# Refining a minibinder against a Prevotellaceae nicotinamidase

The binder covered a surface of this nicotinamidase where loops, short helical stretches and strands meet. The patch was largely nonpolar, with aromatic rings, leucines, prolines and a methionine interspersed with serines and a few charged side chains.

Target sequence: MSSLPLNSSDIHLVVVDCQHDFCHPEGALYVPQGERAVENIASLLKTGKVARVTFTLDWHPLDHCSFKPQGGQWPVHCVQYSRGVALAESLMDPPLLSSLHPTFVTKGANRNQEEYGAFAQPSVEELALLQSGKVVVCGIAGDYCVLETLRNVLKVRPDAQVFMDGIASIDGGTALNEFMTKHQIERFQ

Starting sequence of the 63-residue minibinder: SKYKKLLDLIEETHEELEGVPPEEKREVVFDVLKEYSKDNDGYTDEDLKNFIDMYYPPVKKKN

Folding the sequences together gives this model.
């Protein structure tokens, strides 16, 4: 069992919401360039340079308050146990992922609460994941779930970096770029 | 896609088990995928569990 902390140079990649509904053109809430972002993430994982990977997942009940039928802003998406929640096909390589021992973190399960960011109130286990290695954030969307996840991660890891090639944003990158400039967040190269 | 059939089996099994608790659905899905993979892809039990976790993520306990 590998429960030891990572060395300071070991990369822990936090991959936000790279799910069918966001990254596939036929997905319920497709984000432009989502496929390219996911392909870049898959390429990074295949380099062997990533020691730990955590996937965050939108995981909504069908009547989630964020959905338009419930008065919210978004189309119905990432519904629990639907094709829409499935990890993007480019990331579905079970032997590769088995070697990385991925962690899955769900969010948005409470029908009455919008929860864009993972790690808002991290568990003891989630804190332990974030407190070692070099934390690098990427995923979809740069102006929503990624931005809010990054905000939460920075409370634990002020030195967290962003893998920009693994980001797709609804606004084309403006909000995330402004946030990174304001907080002096470095790009992972 | 090489994983399309596995996803189809998960969705079909999930729909057939409407009303069943998630932990029981997960066990049934695992058995279905394991039976399928014996004659087709030869995935290990660990491979299948990781694939299922992407679709049926482990339940987090709230305190």
């Amino acid at each position: 069992m590998s429960s030891l902390p990572l060395n300071s140079s070991d990369i822990h990649l936090v991959v936000v919401d790279c799910q069918h509904d966001f990254c596939h053109p036929e997905g319920a809430l497709y984000v432009p360039q989502g496929e390219r972002a996911v392909e870049n993430i898959a390429s990074l994982l295949k380099t062997g340079k990533v020691a730990r990977v955590t996937f965050t997942l939108d995981w909504h009940p069908l009547d989630h308050c964020s959905f338009k039928p419930q008065g919210g802003q978004w189309p119905v998406h990432c519904v629990q146990y639907s094709r829409g929640v499935a990890l993007a096909e480019s990331l579905m390589d079970p032997p590769l992922l088995s070697s990385l021992h991925p962690t899955f973190v769900t969010k948005g399960a409470n029908r009455n609460q919008e929860e864009y960011g993972a790690f808002a109130q991290p568990s003891v286990e989630e804190l332990a994941l974030l407190q070692s290695g070099k934390v690098v954030v990427c995923g979809i969307a740069g102006d929503y779930c990624v931005l809010e996840t990054l905000r939460n991660v920075l409370k634990v890891r002020p030195d967290a970096q962003v893998f920009m090639d693994g980001i797709a944003s609804i606004d084309g990158g403006t909000a995330l770029n402004e946030f990174m400039t304001k907080h002096q967040i470095e790009r992972f190269q | 896609s090489k994983y399309k059939k596995l996803l189809d089996l998960i969705e079909e099994t999930h729909e057939e088990l409407e009303g069943v608790p998630p932990e029981e659905k997960r066990e049934v899905v695992f058995d279905v995928l394991k039976e399928y993979s014996k004659d087709n892809d030869g995935y290990t039990d660990e491979d299948l569990k990781n694939f299922i976790d992407m679709y049926y993520p482990p339940v987090k306990k709230k305190n």

All structures and outcomes described here were predicted by computation, and none was measured in an experiment. Each variant was built from and compared with the parent, meaning the best design up to that point.

## 1. Y55F

Tyr55, in the binder's third helix, rested against target Ser82 and Ala86. The calculation strongly favored replacing it with phenylalanine, and this variant became the parent.

Phe55 kept the contact with target Ala86 and met Tyr81 in place of Ser82. Beside it, binder Met54 gained target Ala86 and lost Leu97. Since the replacement removed only a hydroxyl, that group probably fitted poorly in this rather nonpolar spot.

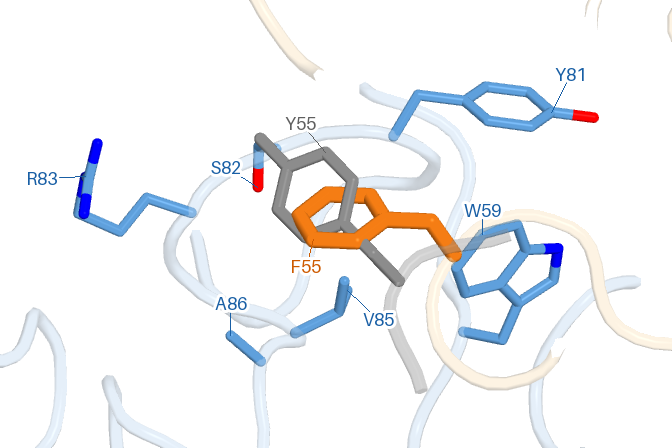
Y55F is shown near target Tyr81, Ser82 and Ala86, with the old side chain gray, the new one orange and target residues blue. These views use one predicted model apiece and draw its polar contacts as dashes; only those that persist from model to model count as bonds in the text.

## 2. F55W/P58M

Binder Phe55 lay against target Tyr81 and Ala86, while Pro58, in the binder's following loop, only grazed target Thr106. The pair of replacements was favored, and both were carried forward.

Trp55 retained the ring's contacts and added a hydrogen bond to the backbone of target Ser82. Met58 reached target Trp59 and Tyr81. The indole NH, the longer and more flexible residue at 58, or both may have helped.

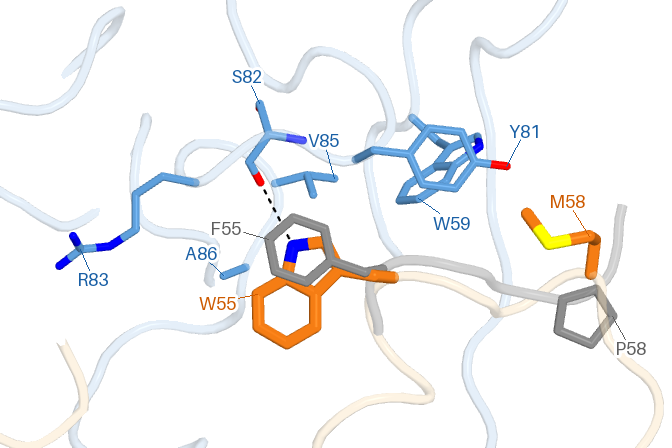
F55W and P58M are shown with target Trp59, Tyr81, Ser82 and Ala86.

## 3. M54E

Met54, in the binder's third helix, nestled among target Ala86, Leu87, Met92 and Phe104. Glutamate was strongly disfavored, and the parent was kept.

The binder could no longer be placed reliably on the target. Burying a carboxylate among nonpolar side chains would probably strip away its water without offering a partner in return.

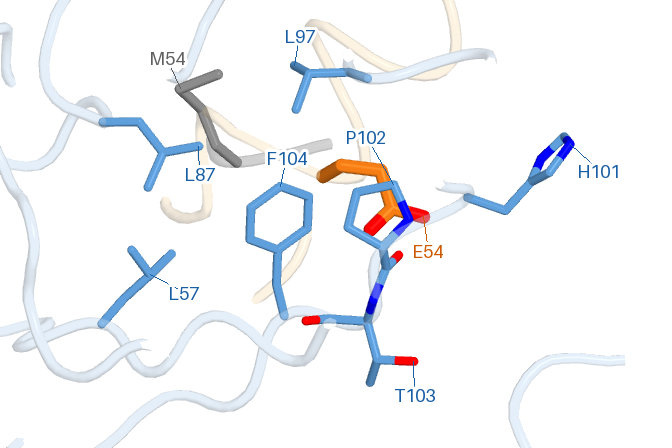
M54E is overlaid on the parent's pose near target Leu87, Leu97 and Phe104.

## 4. N50D/W55F

In the same helix, binder Asn50 touched target Leu97 and Ser98, while Trp55 engaged target Tyr81, Ser82 and Ala86. The calculation heavily disfavored this combination.

No dependable arrangement of the complex emerged. The variant both added a negative charge and removed a ring's hydrogen-bond donor, so this result alone could not separate their effects.

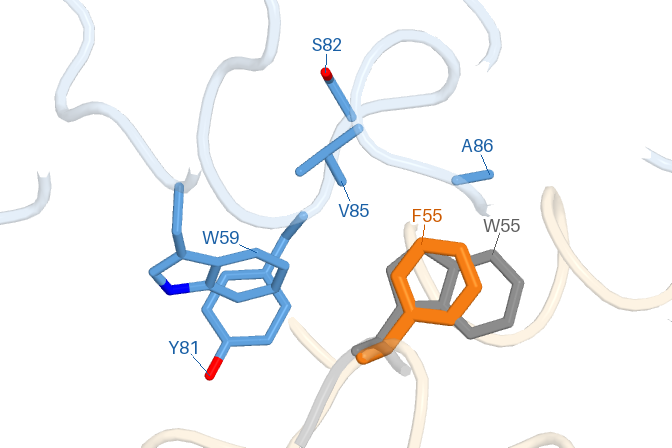
The W55F replacement is shown beside target Tyr81, Ser82 and Ala86.

## 5. L7I/N50D

Leu7, in the binder's first helix, leaned on target Arg83, and binder Asn50 sat against target Leu97 and Ser98. Replacing both was strongly disfavored.

Ile7 touched target Arg83 and Ala86, while Asp50 exchanged the old contacts for a hydrogen bond to target His101. Binder Asp47 lost its contacts with target Pro94 and Pro95 and its backbone hydrogen bond to Ser98. The gains may have been too small to offset this loosening of the third helix.

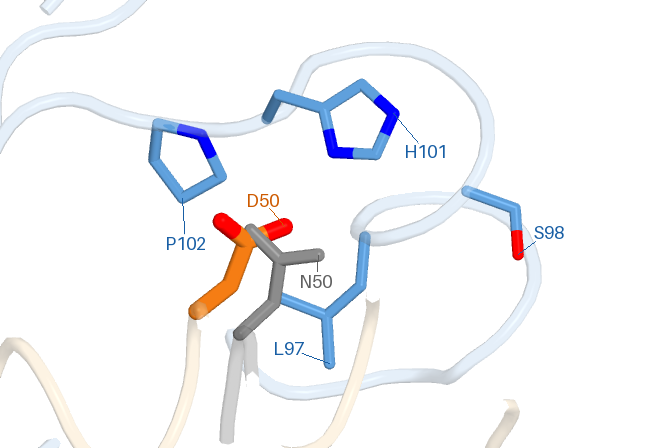
The N50D replacement is shown with target Leu97, Ser98, His101 and Pro102.

## 6. N50D

Here binder Asn50, the neighbor of target Leu97 and Ser98, was replaced alone. The variant was disfavored by a wide margin.

Asp50 only brushed target Leu97, Pro102 and Phe104. Farther away, binder Tyr3 lost target Asp93 and Pro94 and formed a hydrogen bond to the backbone of target Leu87. Aspartate is about the size of asparagine, so its charge or its lack of an amide donor was the likely problem. This replacement could have sufficed to explain variants 4 and 5.

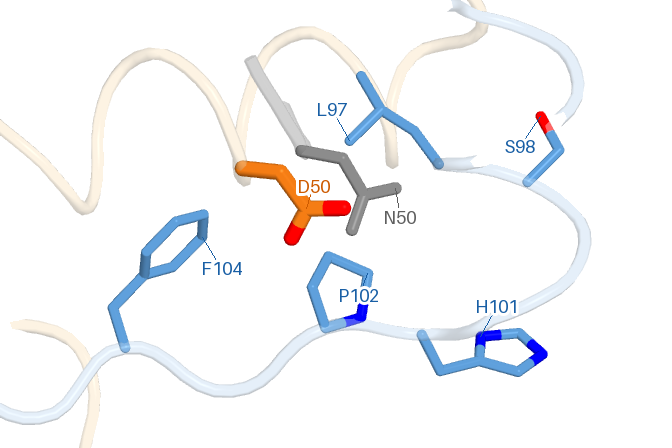
N50D is shown among target Leu97, Ser98, Pro102 and Phe104.

## 7. L7A/D47S

Binder Leu7 contacted target Arg83. Asp47, in the binder's third helix, lay against target Pro94 and Pro95 and hydrogen-bonded to Ser98. Shortening both side chains was strongly disfavored by the calculation.

The binder's position became uncertain. Reduced nonpolar contact at 7 and disturbed hydrogen bonding at 47 were both plausible causes.

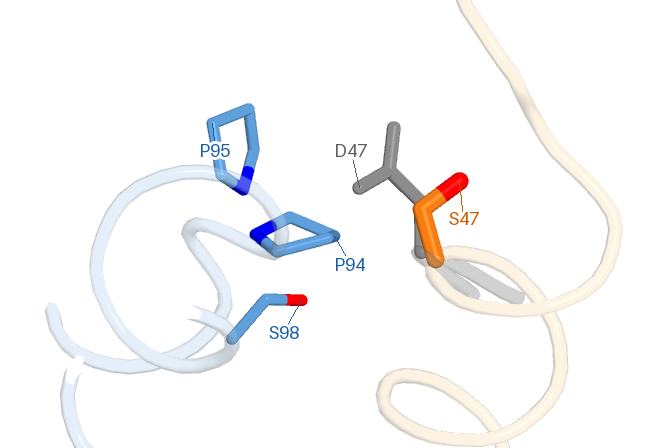
The D47S replacement is shown with target Pro94, Pro95 and Ser98.

## 8. F51Q

From the third helix, binder Phe51 pressed against target Met92 and Pro94. The calculation sharply disfavored glutamine here.

It yielded no trustworthy placement of the binder. A flexible polar amide was probably a poor substitute for a flat ring covering two nonpolar side chains.

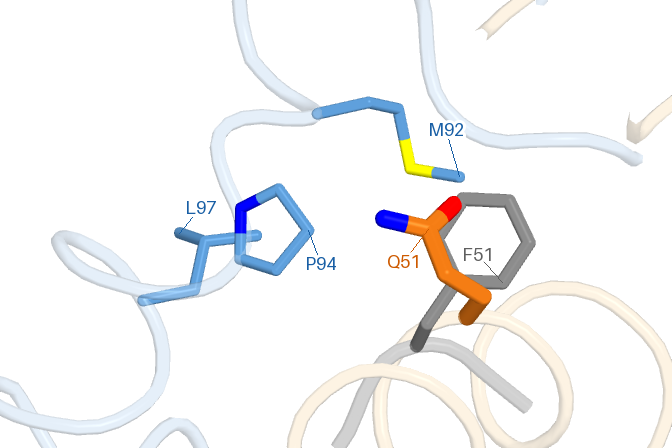
F51Q is shown beside target Met92, Pro94 and Leu97.

## 9. D39K/M58P

Asp39, in the binder's second helix, had no lasting contact with the target, whereas binder Met58 touched target Trp59 and Tyr81. This variant was disfavored, though less severely than the preceding one.

Neither Lys39 nor Pro58 made a consistent contact. Restoring proline may have stiffened the loop or uncovered the target's aromatic rings, but an effect of the charge reversal could not be excluded.

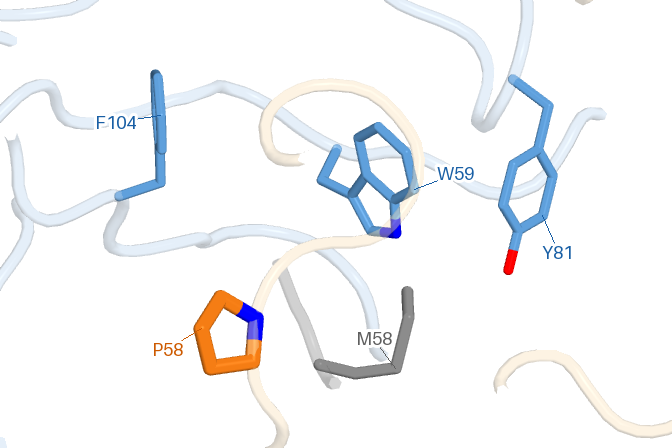
The M58P replacement is shown near target Trp59, Tyr81 and Phe104.

## 10. K4E/W55F

Lys4, in the binder's first helix, had no regular partner on the target. Binder Trp55 touched target Tyr81 and Ala86 and bonded to the Ser82 backbone. The calculation had no clear preference, so the parent stayed.

Glu4 formed a salt bridge with target Arg83. Phe55 lost the hydrogen bond but contacted target Tyr81, Val85 and Ala86. Either the salt bridge offset a loss at 55, or the two rings served about equally well.

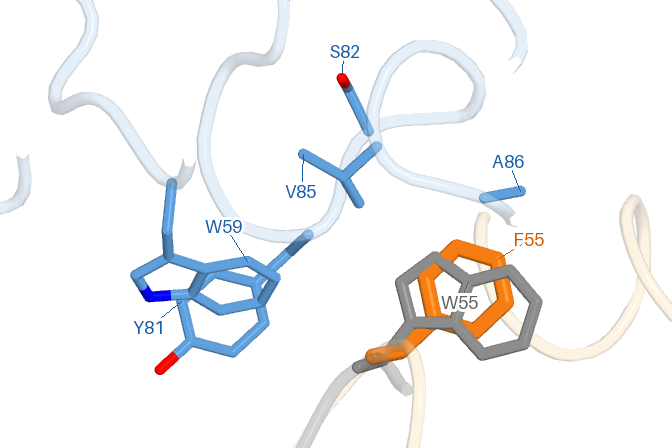
The W55F replacement is shown with target Tyr81, Ser82, Val85 and Ala86.

## 11. Y56L

Binder Tyr56, just beyond the third helix, rested on target Tyr81. Leucine proved strongly disfavored.

No well-defined complex was predicted. Because leucine is also hydrophobic, the position may depend on tyrosine's flat ring, reach or hydroxyl.

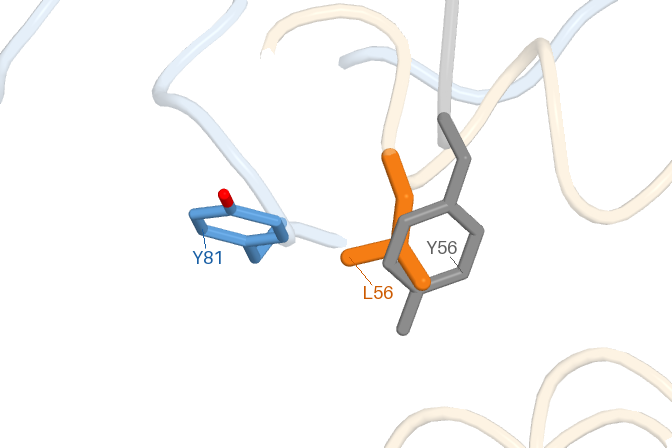
Y56L is shown next to target Tyr81.

## 12. L7I/W55F

In the parent, Leu7 met target Arg83, and binder Trp55 met target Tyr81, Ser82 and Ala86. Together these replacements were heavily disfavored.

Ile7 moved to target Met92, while Phe55 touched target Arg83 and Ala86, losing Tyr81 and the hydrogen bond. Binder Tyr3 also lost its contact with target Glu89 and its hydrogen bond to Asp93. Since Phe55 had been tolerated in other settings, suspicion fell on isoleucine, whose branching near the backbone can alter helix packing, although it was never tested alone.

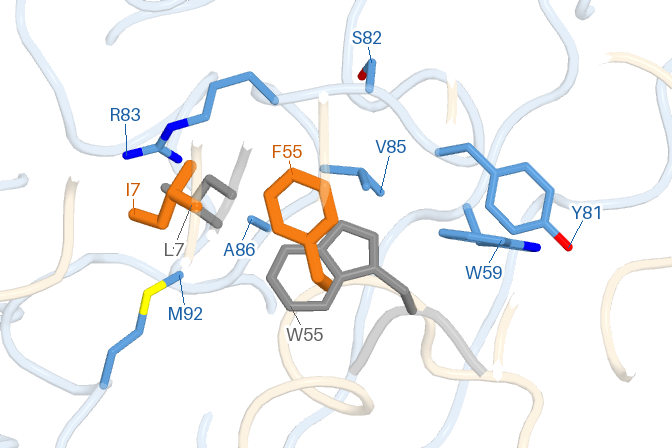
L7I and W55F are shown with target Tyr81, Arg83, Ala86 and Met92.

## 13. D53E

Asp53, in the binder's third helix, lay against target Phe104. The calculation strongly disfavored lengthening it by one methylene.

Glu53 still touched target Phe104, but binder Asp47, Asn50 and Met58 lost contact with target Pro95, Ser98 and Trp59, respectively. The helix may have shifted, though these modest changes did not fully explain so large an effect.

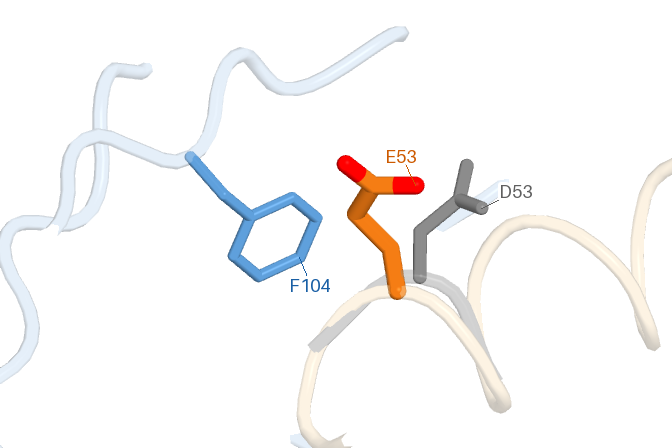
D53E is shown against target Phe104.

## 14. N50D/I52V

Binder Asn50 contacted target Leu97 and Ser98, while Ile52, in the same binder helix, made no persistent target contact. The result was strongly disfavored.

The prediction did not settle on a reliable complex. N50D had been damaging by itself, so little could be learned about valine at 52.

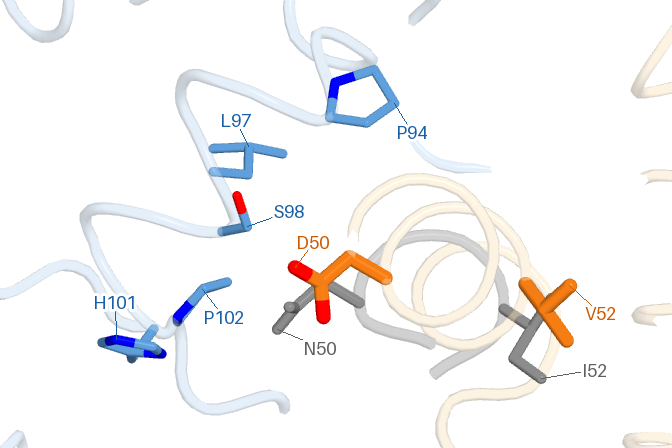
N50D and I52V are shown near target Pro94, Leu97 and Ser98.

## 15. M58L

Met58, in the binder's terminal loop, lay across target Trp59 and Tyr81. Leucine was neither clearly favored nor disfavored, and the parent was retained.

Leu58 made only glancing contact with target Trp59 and Thr106. Methionine's close packing therefore seemed dispensable, and any advantage at this position may have come partly from freeing the backbone of proline.

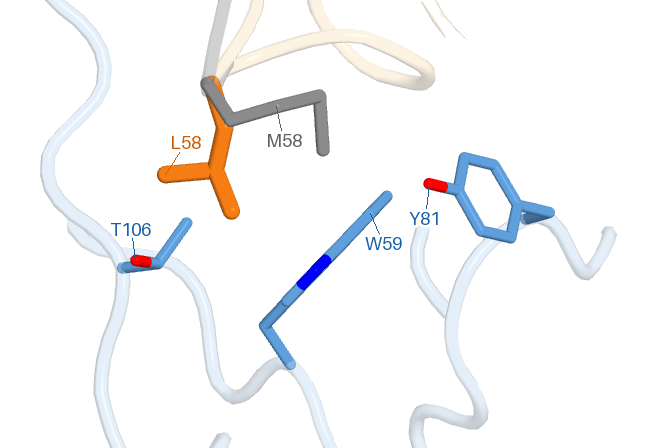
M58L is shown with target Trp59, Tyr81 and Thr106.

## The resulting design

Variant 2 was the best overall and was strongly favored over the start, from which it differed by Y55W/P58M. Its interface was predicted with confidence.

Final sequence: SKYKKLLDLIEETHEELEGVPPEEKREVVFDVLKEYSKDNDGYTDEDLKNFIDMWYPMVKKKN

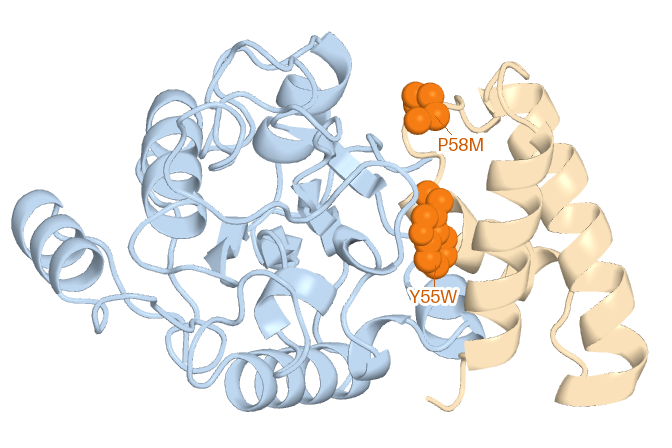
The whole final complex is shown with the target pale blue, the binder pale orange and the side chains changed by Y55W/P58M as orange spheres.

## What this target wants from a binder

The predictions favored an interface carried by the binder's third helix and the following loop. Its nonpolar core was Phe51, on target Met92 and Pro94, and Met54, among target Ala86, Leu87, Met92 and Phe104. Around target Tyr81, they favored tryptophan or phenylalanine over tyrosine at binder position 55, and tyrosine over leucine at 56. Methionine and leucine served similarly at 58.

Among the binder's polar residues, the calculation preferred neutral Asn50 beside target Leu97 and Ser98, and the short Asp53 against target Phe104. Keeping binder Leu7 and Asp47 and avoiding proline at 58 also looked prudent, although that evidence came only from paired replacements. The clearest things to avoid were polar or charged side chains in the core, a negative charge at 50, a longer acid at 53 and leucine in place of the ring at 56.